Scientist: How does a nanobody grip a surface that mixes acidic and basic side chains with aromatic rings and the exposed backbone of a glycine-rich loop? The target is a bacterial cysteine methyltransferase.

Target: MTDAALDVDEAVFDAVDRIPPGRVSTYGAIGRLVGVGPRRVARALSRGGGAVAWYRVVRADGTAAEPVRARQMELLATEGVPVRNGRVDLAAVGWSG

Starting nanobody: QVQLVESGGGMVQPGGSLRLSCAASGFTFSSYTMSWVRRAPGKGPEWVSDINRHGSITYYADSVKGRFTISRDNAKNTLYLQMNSLKPEDTALYYCVKPGGPSPENPESWGQGTQVTVSS

Backbone model:
Amino acid sequence: MTDAALDVDEAVFDAVDRIPPGRVSTYGAIGRLVGVGPRRVARALSRGGGAVAWYRVVRADGTAAEPVRARQMELLATEGVPVRNGRVDLAAVGWSG
Amino acid sequence: QVQLVESGGGMVQPGGSLRLSCAASGFTFSSYTMSWVRRAPGKGPEWVSDINRHGSITYYADSVKGRFTISRDNAKNTLYLQMNSLKPEDTALYYCVKPGGPSPENPESWGQGTQVTVSS
């Protein structure tokens, strides 16, 4: 992994650290803060292995990717995030910086 | 293997203070957000506080804001919780928690807990 790739991962992690408990952001919103696309954000969080609160980042429609959907929604529910039918209400708890 | 060992609990009168410590090993402590979670008798787990990898961002449950302070010393692989102005409702088993990753083979890790009892 190059130094430039590590710099992007760290920027993603720093942005995710800013999401308060009980709030939820999207891959696109984090990408806009960092200056990268949503797929690159997802790659960074996958590589992070739990270093940051990866579960506070969802798709733009409020859903989680399989296979982590059930686990991610359970973690969010523990923080008081309302979850209905596998979907977070981003109008209610969305965070974009 | 991940090990988290809490200490510093005990019995204290209302208004007193305690400092909890959590010694971490078996993972790169400085690379992880860490949490304190507590479990009162007959209740489920209640999140208390988070601290980011660098120690620069902290969050607290409303019930403990202004009384508790989370901190970490990455050189010593140790997480701390300073608890001031303790109340009977703070009585609980306090756990140090390392978050899990998205993979099911990387679950969150909990210590054994340290008991805090606040009573007159």

Colleague: It has to replace the hydrogen bonds those groups make with water while fitting their shape. All structures and outcomes here are computed, not measured. Numbering runs sequentially along each chain, without an antibody scheme.

Scientist: Binder Tyr59, in CDR2, hydrogen-bonds to the target's Arg18 backbone and rests on Pro20 and Pro21. Does Y59K favour binding or disfavour it?

Colleague: Disfavours it, in the prediction, so tyrosine stays. Lysine bonds to the backbone of target Asp17 and Ile19 but sits near positive Arg56, and binder His54 loses its bond to target Asp14. Either may contribute.

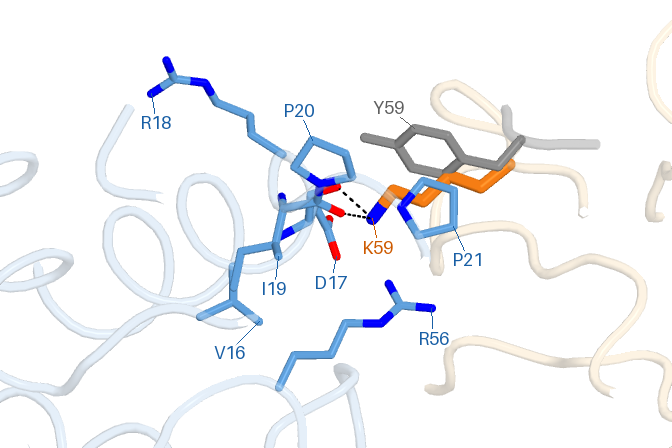
Y59K by target Asp17, Ile19 and Arg56, with the old side chain gray, the new orange and target residues blue. Throughout, dashed lines are the polar contacts of just the one model drawn; only those that persist from model to model count as bonds in the text.

Scientist: In CDR3, Pro99 grazes target Gly50, Gly100's backbone bonds to target Trp54, and Pro107 grazes target Arg71. Does P99N+G100Y+P107Y leave binding better or worse?

Colleague: Far worse, as modelled, with no reliable pose. Tyrosine may not fit where glycine sat, but no single edit can be blamed.

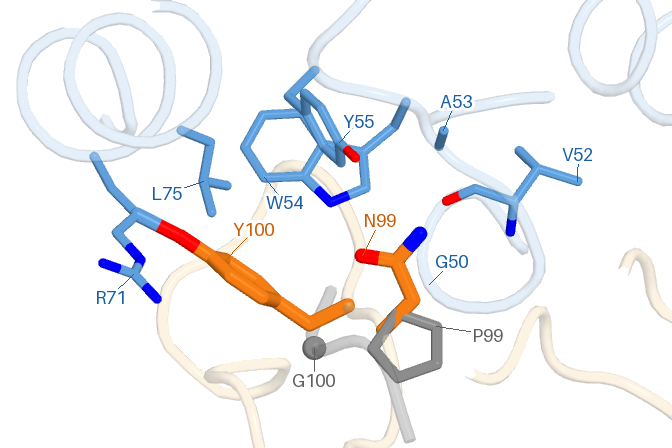
G100Y and P99N near target Gly50, Trp54 and Tyr55.

Scientist: Thr33, in CDR1, bonds to target Ala51's backbone through both backbone and side chain; binder Pro104 and Pro107 skim target Arg71. Is T33F+P104S+P107A deleterious?

Colleague: No, it is predicted to be advantageous and becomes the best design so far. Phe33 keeps the backbone pairing and lies against target Val52, Ala53 and Tyr55, while binder Ser104 and Ala107 make no lasting contact. Covering that nonpolar patch may help, though so might removing the prolines.

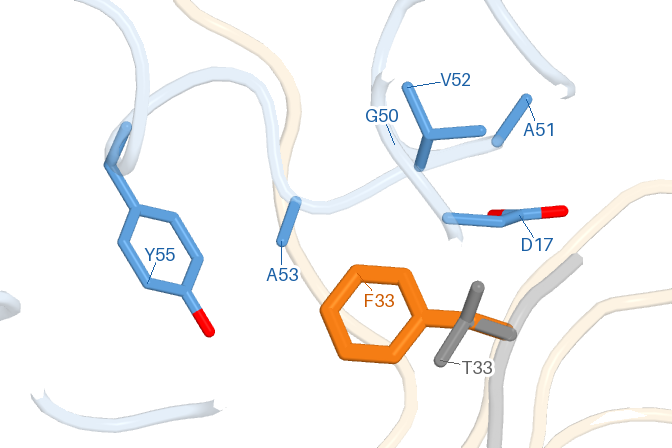
T33F beside target Ala51, Val52, Ala53 and Tyr55.

Scientist: Binder Ile57 leans on target Asp17, Gly101 brushes target Gly49, Gly50 and Trp54, and Glu108 salt-bridges target Arg71. Up, down or flat after I57R+G101L+E108A?

Colleague: Predicted binding is sharply down, with no trustworthy placement. Alanine cannot keep the salt bridge and leucine may crowd CDR3, but the effects are inseparable.

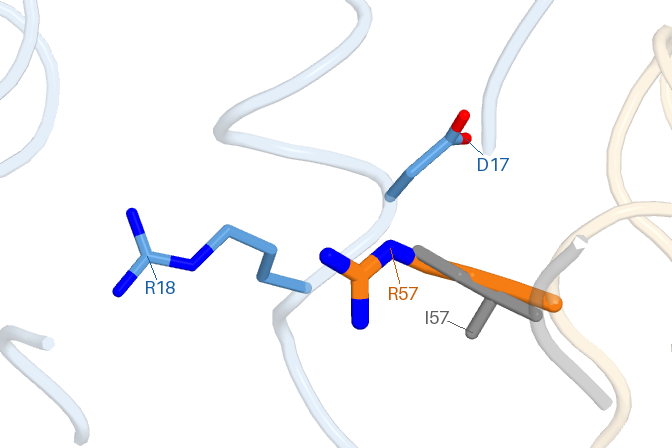
I57R beside target Asp17 and Arg18.

Scientist: Does I57N alone, changing that contact with target Asp17, favour binding?

Colleague: The calculation disfavours it. Asparagine hardly reaches target Asp17 and Arg18, so lost packing probably outweighs binder His54's regained bond to target Asp14.

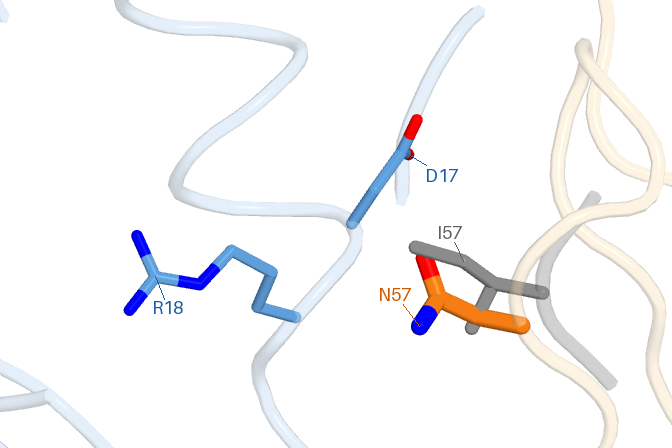
I57N beside target Asp17 and Arg18.

Scientist: Binder Pro99 now rests on target Gly50. Is P99R better or worse?

Colleague: Neither; computed binding looks about equal, so proline stays. Arginine reaches target Leu75, but binder Phe33 leaves target Tyr55 and binder Arg53 leaves target Ala51, perhaps an even trade.

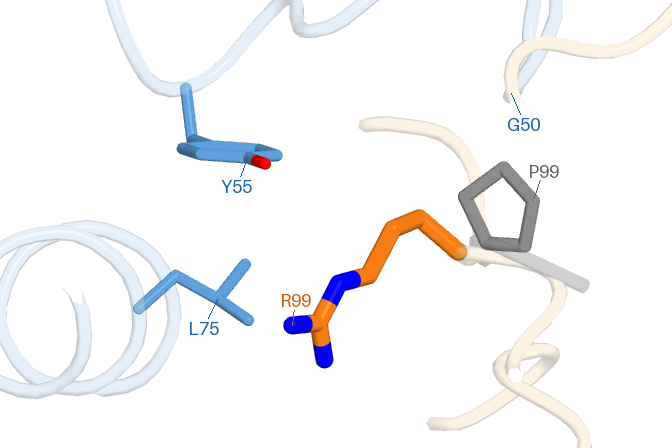
P99R with target Gly50, Tyr55 and Leu75.

Scientist: Tyr32, in CDR1, also lies against target Gly50. Is Y32L deleterious?

Colleague: No, it is predicted to be neutral, and is not kept. Leucine covers the same glycine, suggesting that this contact needs no ring.

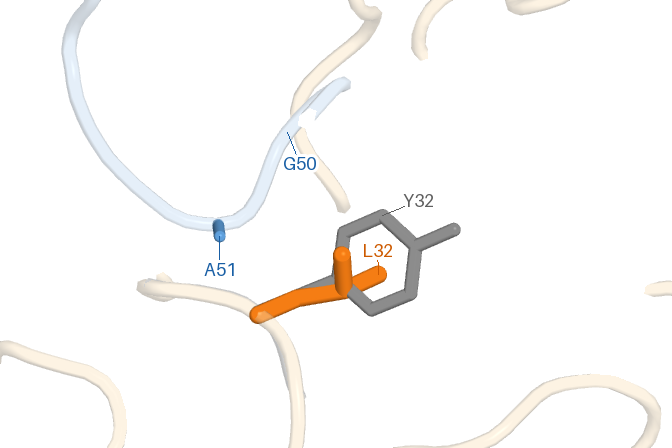
Y32L next to target Gly50 and Ala51.

Scientist: I57H puts a ring where binder Ile57 meets target Asp17. Up, down or flat?

Colleague: Down, in the model. Histidine only grazes target Asp17 and Arg18. Like asparagine, it seems to fit less snugly than branched, nonpolar isoleucine.

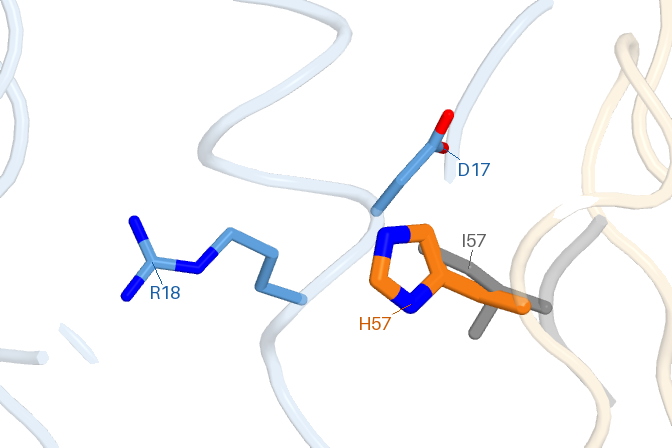
I57H beside target Asp17 and Arg18.

Scientist: Binder Tyr59 still contacts the target's Arg18 backbone, Pro20 and Pro21. Does Y59K favour binding in the current design?

Colleague: It favours predicted binding and is carried forward. Lysine again bonds to the backbone of target Asp17 and Ile19, near Arg56. This time binder Phe33 shifts its backbone pairing from target Ala51 to Gly50, framework Trp47 gains target Thr78, and binder Arg53 loses target Asp14. Lysine's own contacts don't explain the reversal; the surrounding design apparently matters.

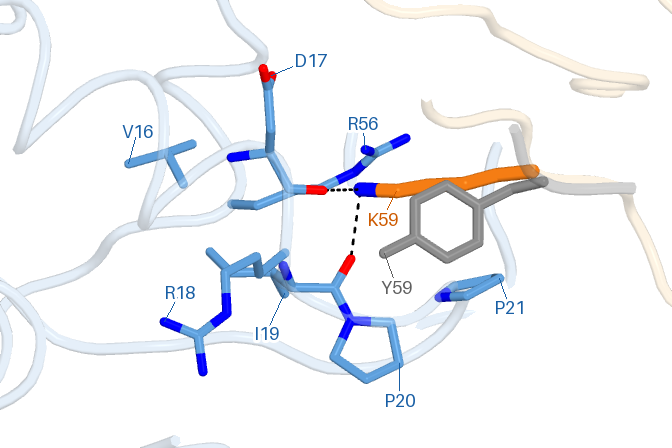
Y59K among target Asp17, Ile19, Pro21 and Arg56.

Scientist: N52Y+K59F+N106D replaces that lysine, binder Asn52, which bonds to target Asp17, and binder Asn106, which skims target Gly49 and Gly50. Better or worse?

Colleague: Much worse by prediction, with no dependable pose. Phenylalanine cannot donate lysine's hydrogen bonds and tyrosine may crowd CDR2, though neither is tested alone.

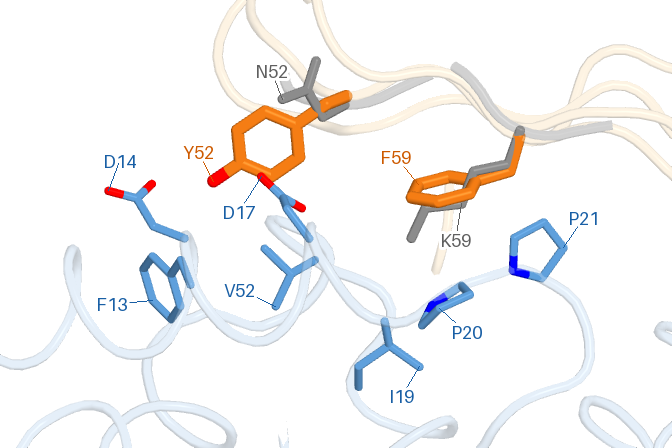
K59F and N52Y laid onto the earlier design's pose, near target Phe13, Asp17 and Pro21.

Scientist: Binder Phe33 covers target Gly50, Val52, Ala53 and Tyr55. Binder Asp50 salt-bridges target Arg56, near Glu79; binder Arg53 salt-bridges target Glu10 and touches Phe13 and Ala51. Is F33W+D50E+R53F deleterious?

Colleague: Yes, severely so in the model, which finds no convincing pose. Losing arginine's charge while enlarging the other side chains could spoil both pairing and fit.

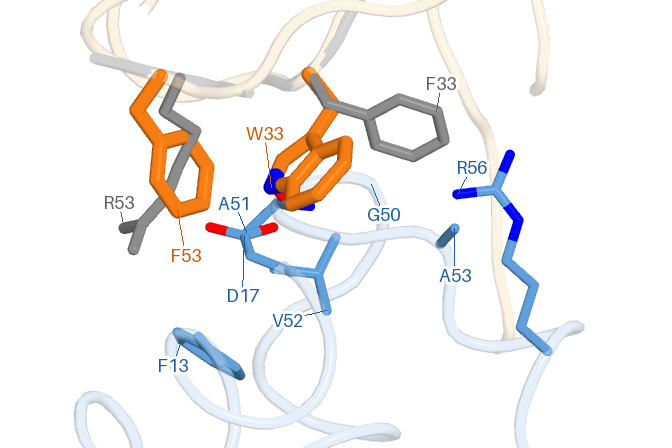
F33W and R53F laid onto the earlier design's pose, near target Phe13, Ala51 and Val52.

Scientist: F33V+R53N+E108W changes the same Phe33 and Arg53, plus Glu108, the partner of target Arg71. Up, down or flat?

Colleague: Far down, as computed. Trp108 spreads over target Trp54, Tyr55, Arg71, Gln72 and Leu75, but Val33 packs only against target Val52, and Asn53 settles on target Ala51. The added surface apparently cannot repay the lost packing and the salt bridges to target Glu10 and Arg71.

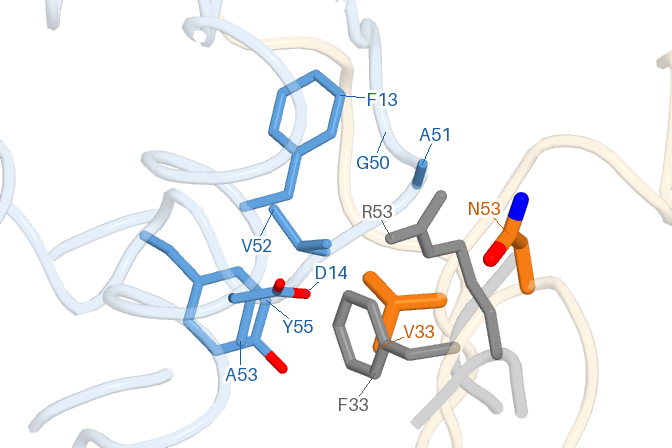
F33V and R53N with target Phe13, Ala51, Val52 and Tyr55.

Scientist: Binder Ser31 brushes target Gly50 and Ala51, Tyr32 covers that glycine, and Glu108 pairs with target Arg71. Does S31I+Y32H+E108D favour binding or disfavour it?

Colleague: Neither, the prediction suggests, so the candidate is set aside. Ile31 stays peripheral, His32 covers the glycine and Asp108 keeps the salt bridge, probably preserving what matters.

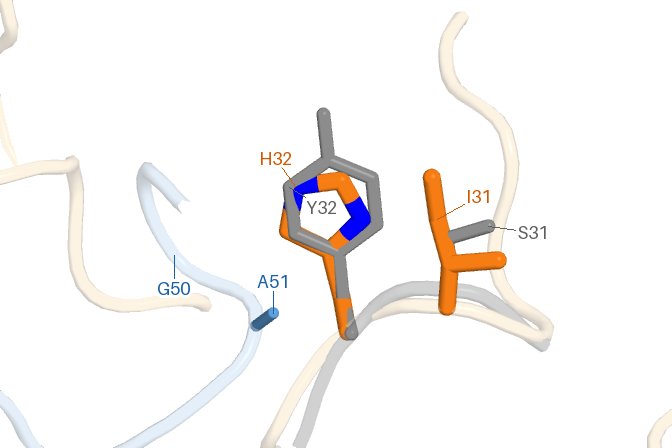
Y32H and S31I by target Gly50 and Ala51.

Scientist: F33R+K59Y+E108A alters the binder's nonpolar packing, its backbone-bonding lysine and that salt bridge. Better or worse?

Colleague: Neither; modelled binding is about equal, and nothing is kept. Arg33 lies along target Ala51, Val52 and Ala53, Tyr59 regains its old contacts, and Ala108 makes no steady contact. Binder Arg53 and His54 recover target Asp14, which may compensate.

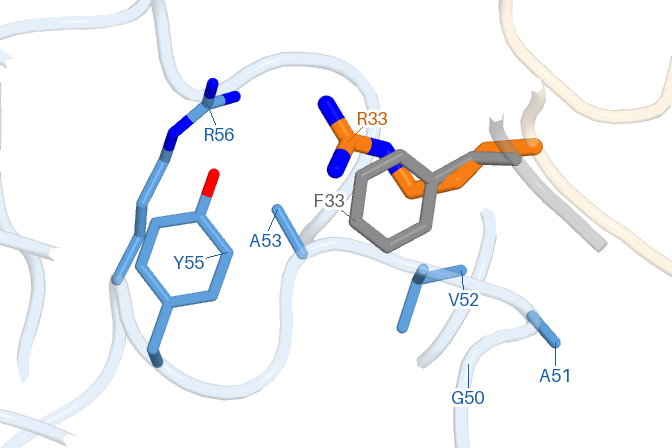
F33R near target Ala51, Val52, Ala53 and Arg56.

Scientist: Binder Phe33 and Pro99 both touch target Gly50, while Pro102 rests on target Gly49 and Trp54. Is F33M+P99N+P102A deleterious?

Colleague: No, it is predicted to help and is carried forward. Met33 keeps target Val52, Ala53 and Tyr55 covered, Ala102 retains target Trp54, and Asn99 bonds to the backbone of target Gly50 and Val52. An amide suits exposed backbone, but P99N is never isolated and also appears in a much worse candidate.

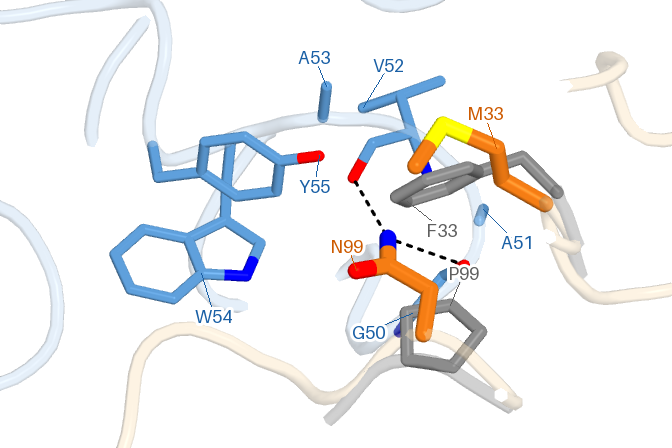
F33M and P99N against target Gly50, Val52, Ala53 and Tyr55.

Scientist: Binder Lys59 still bonds to the backbone of target Asp17 and Ile19, near Arg56. Up, down or flat after K59I?

Colleague: Steeply down, by prediction. Isoleucine touches target Pro21 but cannot make those bonds, and binder Trp47 loses target Pro21 and Thr78. These losses seem to outweigh both the relief from like charge and binder Arg53's regained salt bridges.

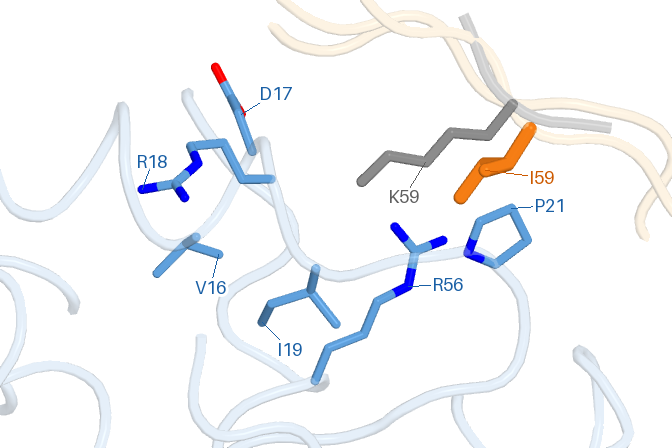
K59I among target Asp17, Ile19, Pro21 and Arg56.

Scientist: Ser103, in CDR3, just reaches target Val68. Does S103K favour binding or disfavour it?

Colleague: Neither, in the model, so serine stays. Lysine merely skims target Ser46 and Arg71, probably remaining mostly in water.

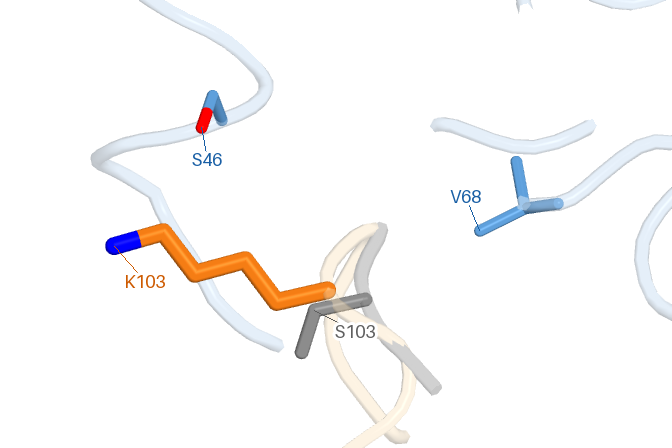
S103K near target Ser46 and Val68.

Scientist: Which design is best overall?

Colleague: The one carrying T33M+Y59K+P99N+P102A+P104S+P107A. It has a confidently modelled interface and is predicted to bind far better than the start.

Final nanobody: QVQLVESGGGMVQPGGSLRLSCAASGFTFSSYMMSWVRRAPGKGPEWVSDINRHGSITKYADSVKGRFTISRDNAKNTLYLQMNSLKPEDTALYYCVKNGGASSENAESWGQGTQVTVSS

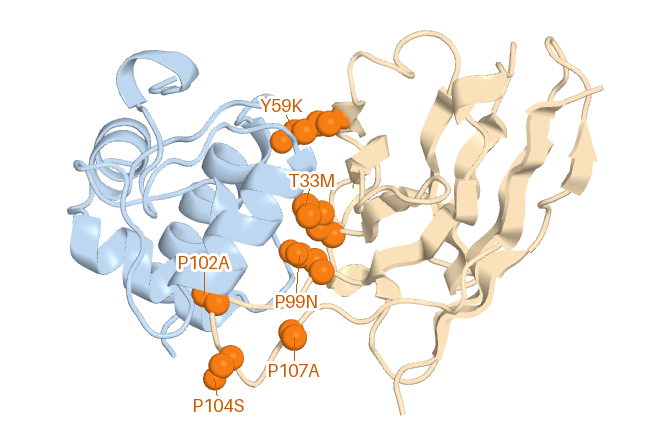
The final complex, with the target pale blue, the binder pale orange and side chains that differ from the start as orange spheres.

Scientist: So what does this target want from a binder?

Colleague: The predictions favour hydrogen bonds to its exposed backbone, with packing alongside. Binder position 33 suits a side chain long enough to cover target Val52 and Ala53, such as methionine or phenylalanine, with binder Asn99 bonding to the same loop. Position 59 suits a hydrogen-bond donor, lysine or tyrosine depending on context, and position 57 prefers isoleucine to the polar replacements tried.

Around these, binder Trp47 supplies packing, Asn52 and Gly100 add hydrogen bonds, and Asp50, Arg53 and Glu108 pair with target Arg56, Glu10 and Arg71 respectively, though the last pair can be lost in one neutral combination. Binder positions 31, 32 and 103 look tolerant. The predictions argue against a purely nonpolar residue at 59, and against combinations that add bulk at 52, 100 or 101 or remove Arg53.